# Fitting a minibinder to the acetolactate synthase small subunit

An arginine juts from a helix of the bacterial acetolactate synthase small subunit, with more arginines and nonpolar side chains nearby. A 63-residue minibinder lays its strands across this surface. All structures and binding changes described here are computed predictions rather than observations.

Target: MKKLYTISAFTENSPGVLHRITVMFTRRKINIESLTVSETEKEGTSRFTIVVKVEENLVRTIVKQINRIIEVKAVYAYLDEDLVFKEIAFIRVKSSTPEDRSRVEQHAHWYGAKVVYAEPGSLVLETTGTSDEIKSLLRLLEAHGVEEFIQSGRIAIAKHKNGTPDRRPVITAESEVLS

Starting binder: GKIYSKDFEINGIEIDAILDEERKVLSIVLKEKNRAYAIFIDFEGEKPKISIFDLTEGKWLLN

Predicted starting complex, target first:
């Protein structure tokens, strides 16, 4: 059974790390649903946040294999229930008349979105939320005409403050030795 | 599809293998203390296709 996993990898900030990590997915024909790279609070460390929909056994082994990359300091996999996560989106919406513009602005306000750019005939809205929350706003705005939609990758932080949950799908299973 | 995996060690070389029957890929990661390689065998087509990636140097040895 496939589930949505968020893989968090902490790495040295050096060229080629992205390629090493992504090979582990592309050669297994696994679609990466979202990928974000950012600096962390520790100097010289980058965080990769990678969202995939795969079987638990597969994510366990992928995490173990990513951890074998020398630049990788730590790798964890999480289910959504263990995370606080958000994305940011920009939505360009038709506003052909002053009345249309007013309606779009009202809907944006109701969803906690804000107008960040206005031009003749359209507005650009900014919103932050989960993918489902962003999709709900997008569906509401479709009646006005959505001209462009851009969505970030996921950012996520684990709920367990005082300890890193050990979400390495790599179990401490005993090594099996072939003779 | 089914996912089968096995890890073992031979003479200090850690070996992690995954067989993915649905995606038709066998992957093997070999790790020695400071070196690691990934081998991929895609057997979906008429002939298996093999690639080898040097995880330590970040380059294809066989692509």
């Amino acid at each position: 059974m496939k589930k949505l996993y968020t893989i968090s990898a902490f790495t040295e900030n050096s060229p080629g790390v992205l390629h090493r990590i992504t090979v582990m997915f592309t050669r297994r024909k696994i679609n990466i649903e979202s990928l974000t790279v950012s600096e962390t609070e520790k100097e010289g460390t980058s965080r990769f946040t990678i969202v995939v929909k795969v079987e638990e056994n597969l994510v366990r082994t992928i995490v173990k294999q990513i951890n074998r990359i020398i630049e990788v300091k730590a790798v964890y996999a999480y289910l959504d229930e263990d995370l606080v996560f958000k994305e940011i989106a920009f939505i360009r919406v038709k506003s052909s008349t002053p009345e249309d513009r007013s309606r779009v602005e009202q809907h944006a306000h109701w969803y906690g979105a804000k107008v960040v750019y206005a031009e003749p005939g359209s507005l650009v809205l900014e919103t932050t939320g989960t993918s489902d929350e962003i999709k709900s706003l997008l569906r509401l705005l479709e009646a006005h005409g959505v001209e462009e939609f851009i969505q970030s990758g996921r950012i996520a932080i684990a709920k367990h403050k005082n300890g890193t949950p050990d979400r390495r799908p790599v179990i401490t299973a005993e090594s099996e030795v072939l003779s | 599809g089914k996912i089968y995996s096995k890890d073992f060690e031979i003479n200090g070389i850690e070996i992690d293998a995954i067989l993915d029957e649905e995606r038709k890929v066998l992957s093997i990661v070999l790790k020695e203390k400071n070196r690691a390689y990934a081998i991929f065998i895609d057997f979906e087509g008429e002939k298996p296709k093999i690639s080898i990636f040097d995880l330590t140097e970040g380059k294809w040895l066989l692509n």

Each mutant is built on the working design, the best so far. Swaps are always in the binder, and the contact partners named are the target's.

## The helical face

The first mutant combines Ile3→Met, Phe8→Trp, Val25→Phe and Phe53→Trp. The original residues touch, respectively, the target's Glu55, Asn57 and Leu58; Leu178; Arg28 and Lys29; and His19, Arg20 and Val23. The predicted outcome is a loss. Trp53 keeps its partners, but Trp8 has none and two backbone hydrogen bonds disappear, so the added bulk may unsettle the fit.

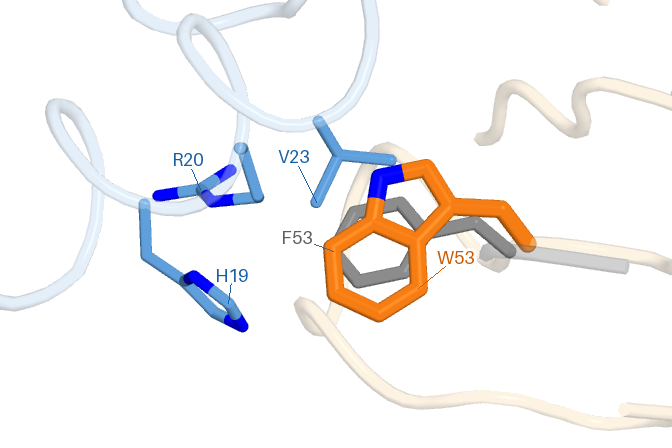
Phe53→Trp beside target His19, Arg20 and Val23, with the old side chain gray, the new one orange and target residues blue. Throughout, dashed lines are the polar contacts of just the one model drawn; only those that persist from model to model count as bonds in the text.

Next come Ser5→Gly, Phe8→Trp, Val29→Phe and Asp42→Glu. Ser5 grazes Thr61, Phe8 meets Leu178, Val29 rests on Gln65 and Arg68, and Asp42 pairs with Lys29. Against the working design, predicted binding is worse. Phe29 keeps both partners, but salt bridges from Glu42 to Lys29 and from binder Asp16 to Arg68 are missing, which may explain the decline.

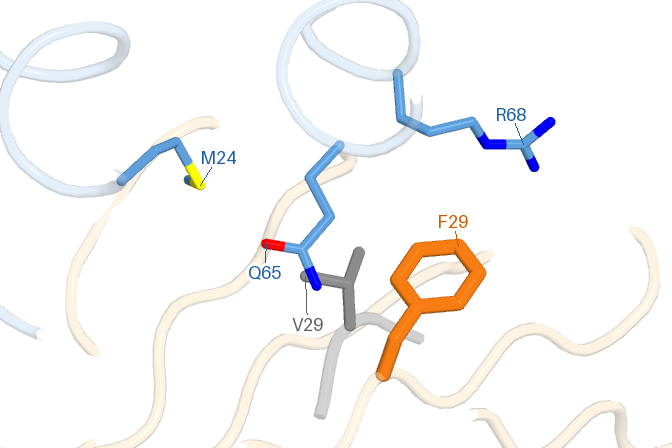
Val29→Phe near target Met24, Gln65 and Arg68.

## The central strands

Glu21→Leu changes a loop residue with no lasting contact, while Ser27→Thr changes a hydrogen-bond partner of target Arg28. These swaps leave predicted binding about as it is. Thr27 keeps the bond and adds packing, apparently to little effect, and Leu21 stays clear of the target. Neither is kept.

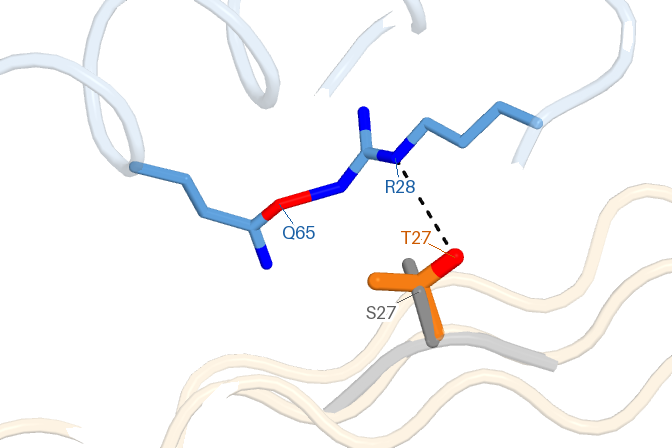
Ser27→Thr near target Arg28 and Gln65.

Ser27→Thr is now paired with Ile18→Val, where the isoleucine lies against Leu58 and Thr61. Carrying both, the binder is predicted to bind better, and this becomes the working design. Val18 touches only Thr61, Thr27 leans on Arg28, and binder Arg23 gains a hydrogen bond to the backbone of Lys29. A smaller residue at 18 may let the sheet settle, though neither swap is tested alone.

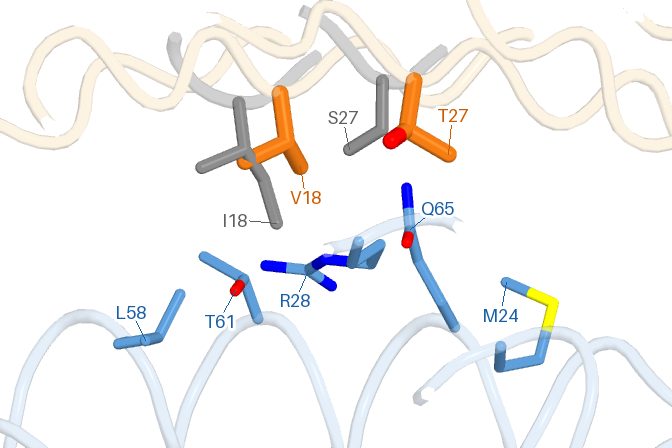
Ile18→Val and Ser27→Thr among target Arg28, Leu58, Thr61 and Gln65.

Glu14→Ile replaces a salt-bridge partner of Arg68, and Asn34→Lys a residue that brushes Ile70. With these swaps, the complex is expected to form far less readily. No reliable pose emerges, so contacts cannot explain the result or single out either swap.

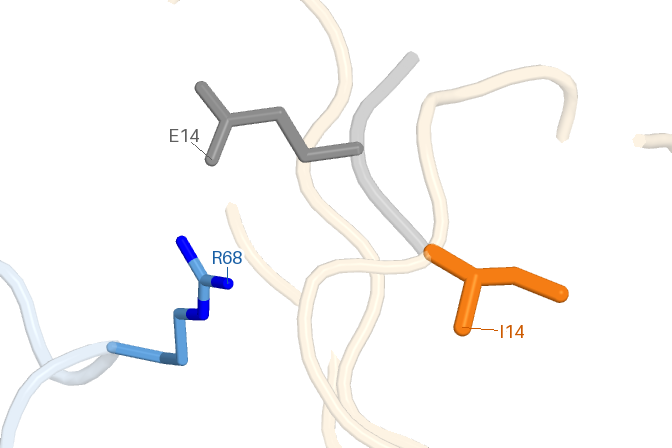
Glu14→Ile beside target Arg68, overlaid on the working design's pose.

The next mutant carries Gly1→Met, Val18→Phe, Thr27→Glu and Arg35→Lys. Val18 meets Thr61 and Thr27 meets Arg28, while Gly1 and Arg35 skim Glu55 and Ile70. The predicted result is a large loss. Phe18 reaches Leu58 and Glu27 pairs with Arg28, yet binder Ile3 leaves Leu58 and binder Val29 leaves Arg68. Larger central side chains may push their neighbors away.

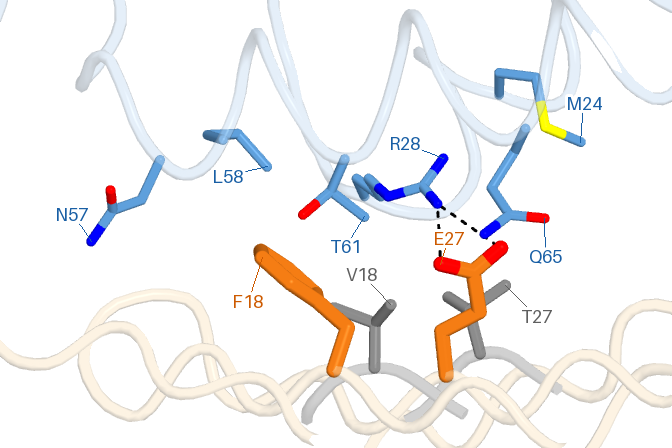
Val18→Phe and Thr27→Glu among target Arg28, Leu58, Thr61 and Gln65.

## Across the sheet and its loops

Ile3→Glu, Ser5→Gly, Phe40→Met and Leu55→Glu come together. Ile3 touches Asn57 and Leu58, Ser5 grazes Thr61, and Phe40 covers Val23, Met24, Arg27 and Arg28. Leu55 meets Ile69 and bonds to Arg20 through the backbone. Predicted binding is far worse than the working design's, with no dependable pose. Placing charges against nonpolar partners is one plausible cost.

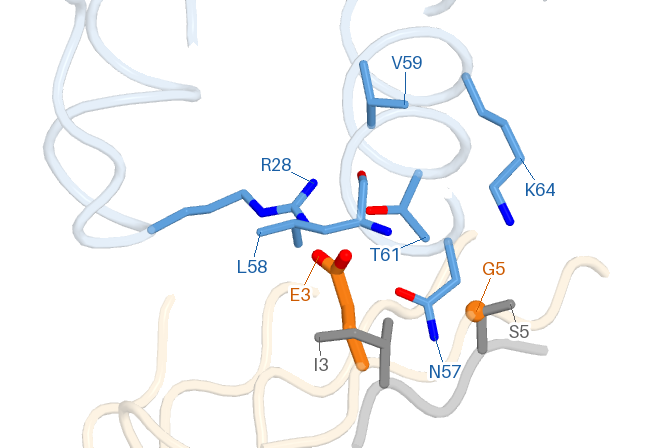
Ile3→Glu and Ser5→Gly near target Asn57, Leu58 and Thr61, overlaid on the working design's pose.

Another mutant joins Asp16→Trp, Glu22→Arg, Lys24→Asp and Asn34→Trp. Asp16 sits against Lys64 and Gln65, Glu22 lies near the like-charged Glu55, and Lys24 and Asn34 hardly reach Lys29 and Ile70. The swaps greatly weaken predicted binding. The placement is uncertain, though tryptophan may be too large for position 16.

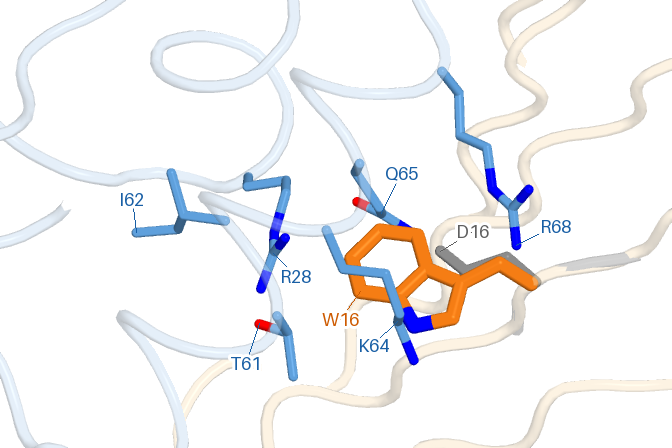
Asp16→Trp near target Lys64, Gln65 and Arg68, overlaid on the working design's pose.

Glu32→Arg and Glu46→Asp alter residues with no persistent target contact. Carrying them, the binder is predicted to bind much like the working design, which stays in place. The new side chains also miss the target, probably why even a charge reversal matters little.

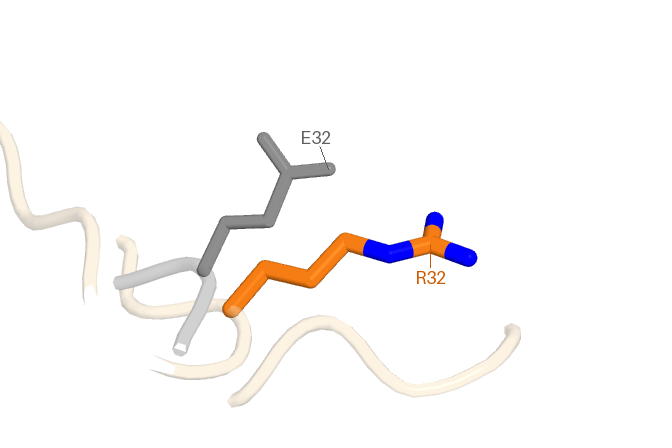
Glu32→Arg, with no target residue close enough to draw.

Next are Ser5→Glu, Glu14→Ile, Glu21→Leu and Pro48→Leu. Ser5 grazes Thr61, Glu14 pairs with Arg68, and the two loop residues have no regular partner. The complex is expected to form more readily, and all four swaps enter the working design. Glu5 rests on Thr61 and forms a salt bridge with Lys64, while Ile14 lies against Arg68, whose long stem can accept nonpolar packing. These contacts plausibly supply the gain, as neither leucine engages the target. Ile14 is thus tolerated here, which casts suspicion on Asn34→Lys in the earlier pair.

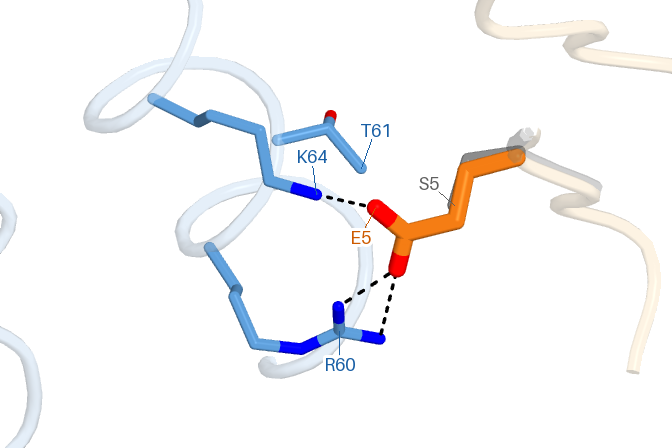
Ser5→Glu near target Arg60, Thr61 and Lys64.

## Around the target's Val23 and Arg28

Asp16→Ser, Arg35→Leu, Phe53→Met and Glu57→Tyr follow. Asp16 engages Lys64, Gln65 and Arg68, and Phe53 covers His19, Arg20 and Val23. Arg35 and Glu57 only skim Ile70 and Arg20. The predicted outcome is a large loss, without a trustworthy pose. Removing both an acid and an aromatic ring from well-connected positions may be responsible.

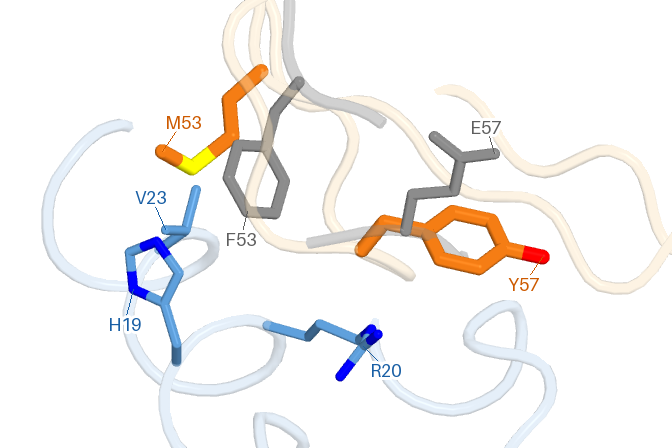
Phe53→Met and Glu57→Tyr near target His19, Arg20 and Val23, overlaid on the working design's pose.

Phe53→Met also appears with Ile3→Ser, Lys24→Trp and Ala36→Asp. Besides the ring's contacts, this affects Ile3 on Asn57 and Leu58, and the faint touches of Lys24 on Lys29 and Ala36 on Arg68. Relative to the working design, predicted binding is far worse. Ser3 scarcely reaches its partners and Met53 loses Arg20. Asp36 pairs with Arg68 while binder Asp16 loses that pairing, suggesting a salt bridge merely traded as packing thins.

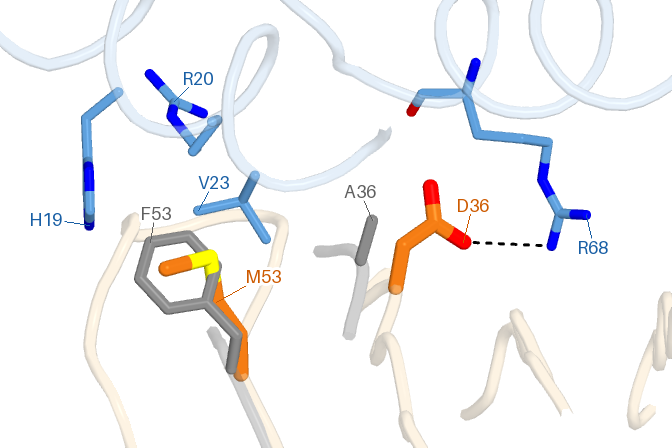
Phe53→Met and Ala36→Asp with target His19, Arg20, Val23 and Arg68.

Arg35→Met changes a residue that brushes Ile70, and Phe40→Ile one that spans Val23, Met24 and Arg27. The pair sharply weakens predicted binding. Met35 remains marginal, Ile40 retains only Arg27, and binder Thr27 slips off Arg28. Packing lost with nothing to replace it is the likely reason.

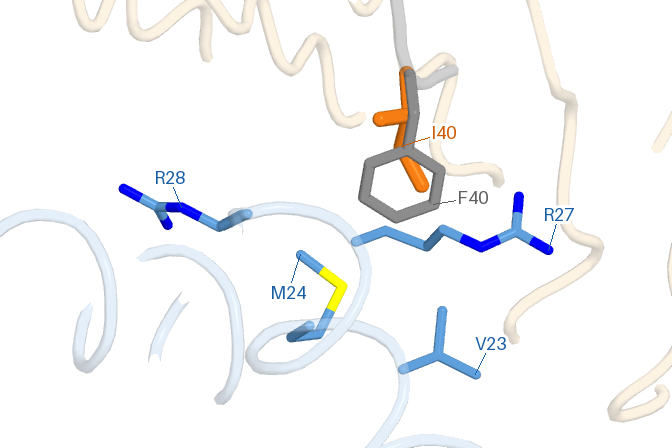
Phe40→Ile beside target Val23, Met24, Arg27 and Arg28.

Asp20→Glu and Glu57→Thr alter residues in slight contact with Leu58 and Arg20, respectively. Carrying them, the binder is predicted to bind far worse. Glu20 gains a salt bridge to Arg28 and packs against Leu58, while Thr57 loses touch. Binder Glu22, Arg23 and Phe40 each give up a contact, but these shifts do not clearly explain so large a drop.

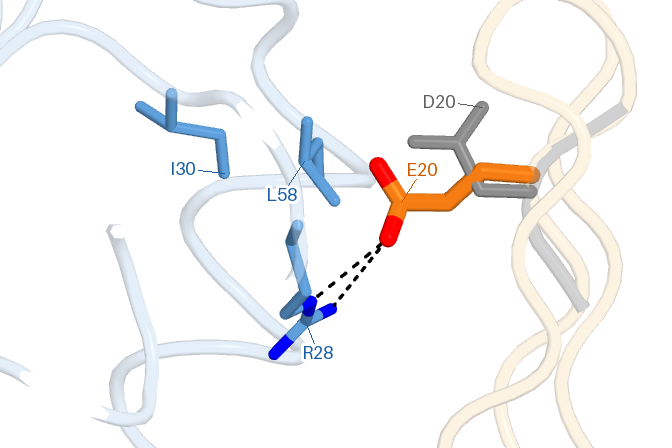
Asp20→Glu near target Arg28, Ile30 and Leu58.

Ile3→Leu, Asp20→Ile, Phe53→Tyr and Leu55→Arg are combined next. Ile3 meets Asn57 and Leu58, Asp20 grazes Leu58, Phe53 covers His19, Arg20 and Val23, and Leu55 engages Arg20 and Ile69. The complex is expected to form far less readily, and no convincing pose appears. Arg55 may be unwelcome beside nonpolar Ile69 and positive Arg20.

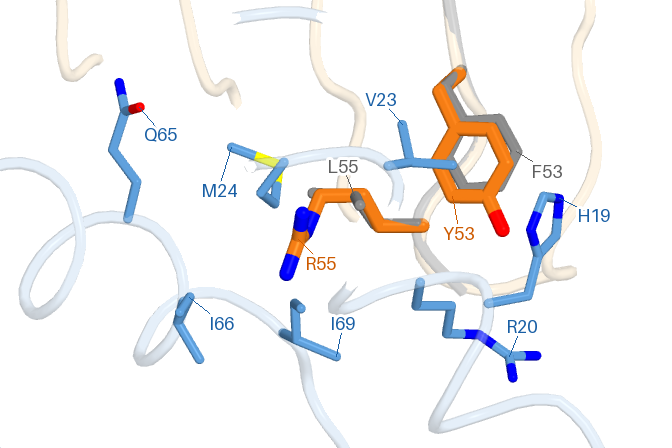
Leu55→Arg and Phe53→Tyr near target His19, Arg20, Val23 and Ile69, overlaid on the working design's pose.

Ala38→Asp replaces a residue just reaching Met24, and Phe40→Arg the ring over Val23, Met24 and Arg27. The predicted outcome is essentially no change, and neither swap is kept. Asp38 forms salt bridges with Arg27 and Arg28. Arg40 packs against Arg27 despite their like charges and hydrogen-bonds to its backbone. This polar network may offset the missing ring.

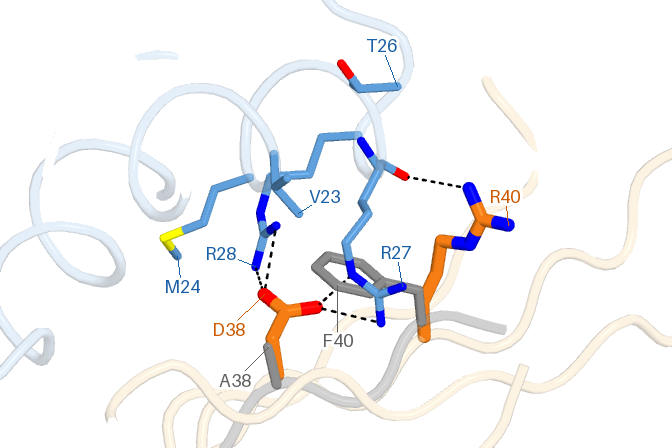
Phe40→Arg and Ala38→Asp near target Val23, Met24, Arg27 and Arg28.

## The whole interface

The best design carries Ser5→Glu, Glu14→Ile, Ile18→Val, Glu21→Leu, Ser27→Thr and Pro48→Leu. It is predicted to bind far better than the starting binder, with a confidently modelled interface.

Final binder: GKIYEKDFEINGIIIDAVLDLERKVLTIVLKEKNRAYAIFIDFEGEKLKISIFDLTEGKWLLN

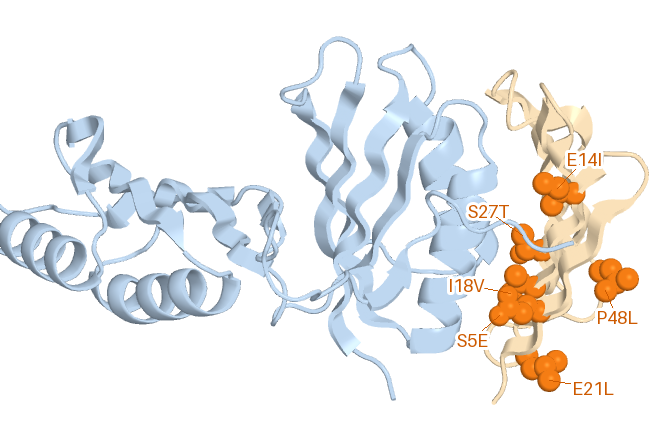
The final complex, with the target pale blue, the binder pale orange and side chains that differ from the start as orange spheres.

Because swaps came in groups, individual preferences remain inferences. The predictions favor nonpolar cover for the target's Val23, Met24 and Ile69, supplied by binder Phe40, Phe53, Leu55 and Trp60, and for target Leu58, supplied by Ile3. Phe40 gives way without predicted cost only as arginine alongside Asp38.

In the center, they favor compact Val18, Thr27 and Val29 against the target's Thr61, Arg28 and Gln65. Around these, binder acids meet positive target residues: Glu5 and Asp7 at Lys64, Asp16 at Arg68, and Asp42 and Glu44 at Lys29. Binder Ile14 adds packing against Arg68.

They disfavor bulky rings in the central strands, charge at binder position 55, uncompensated loss of packing, and new salt bridges that come at the expense of existing contacts.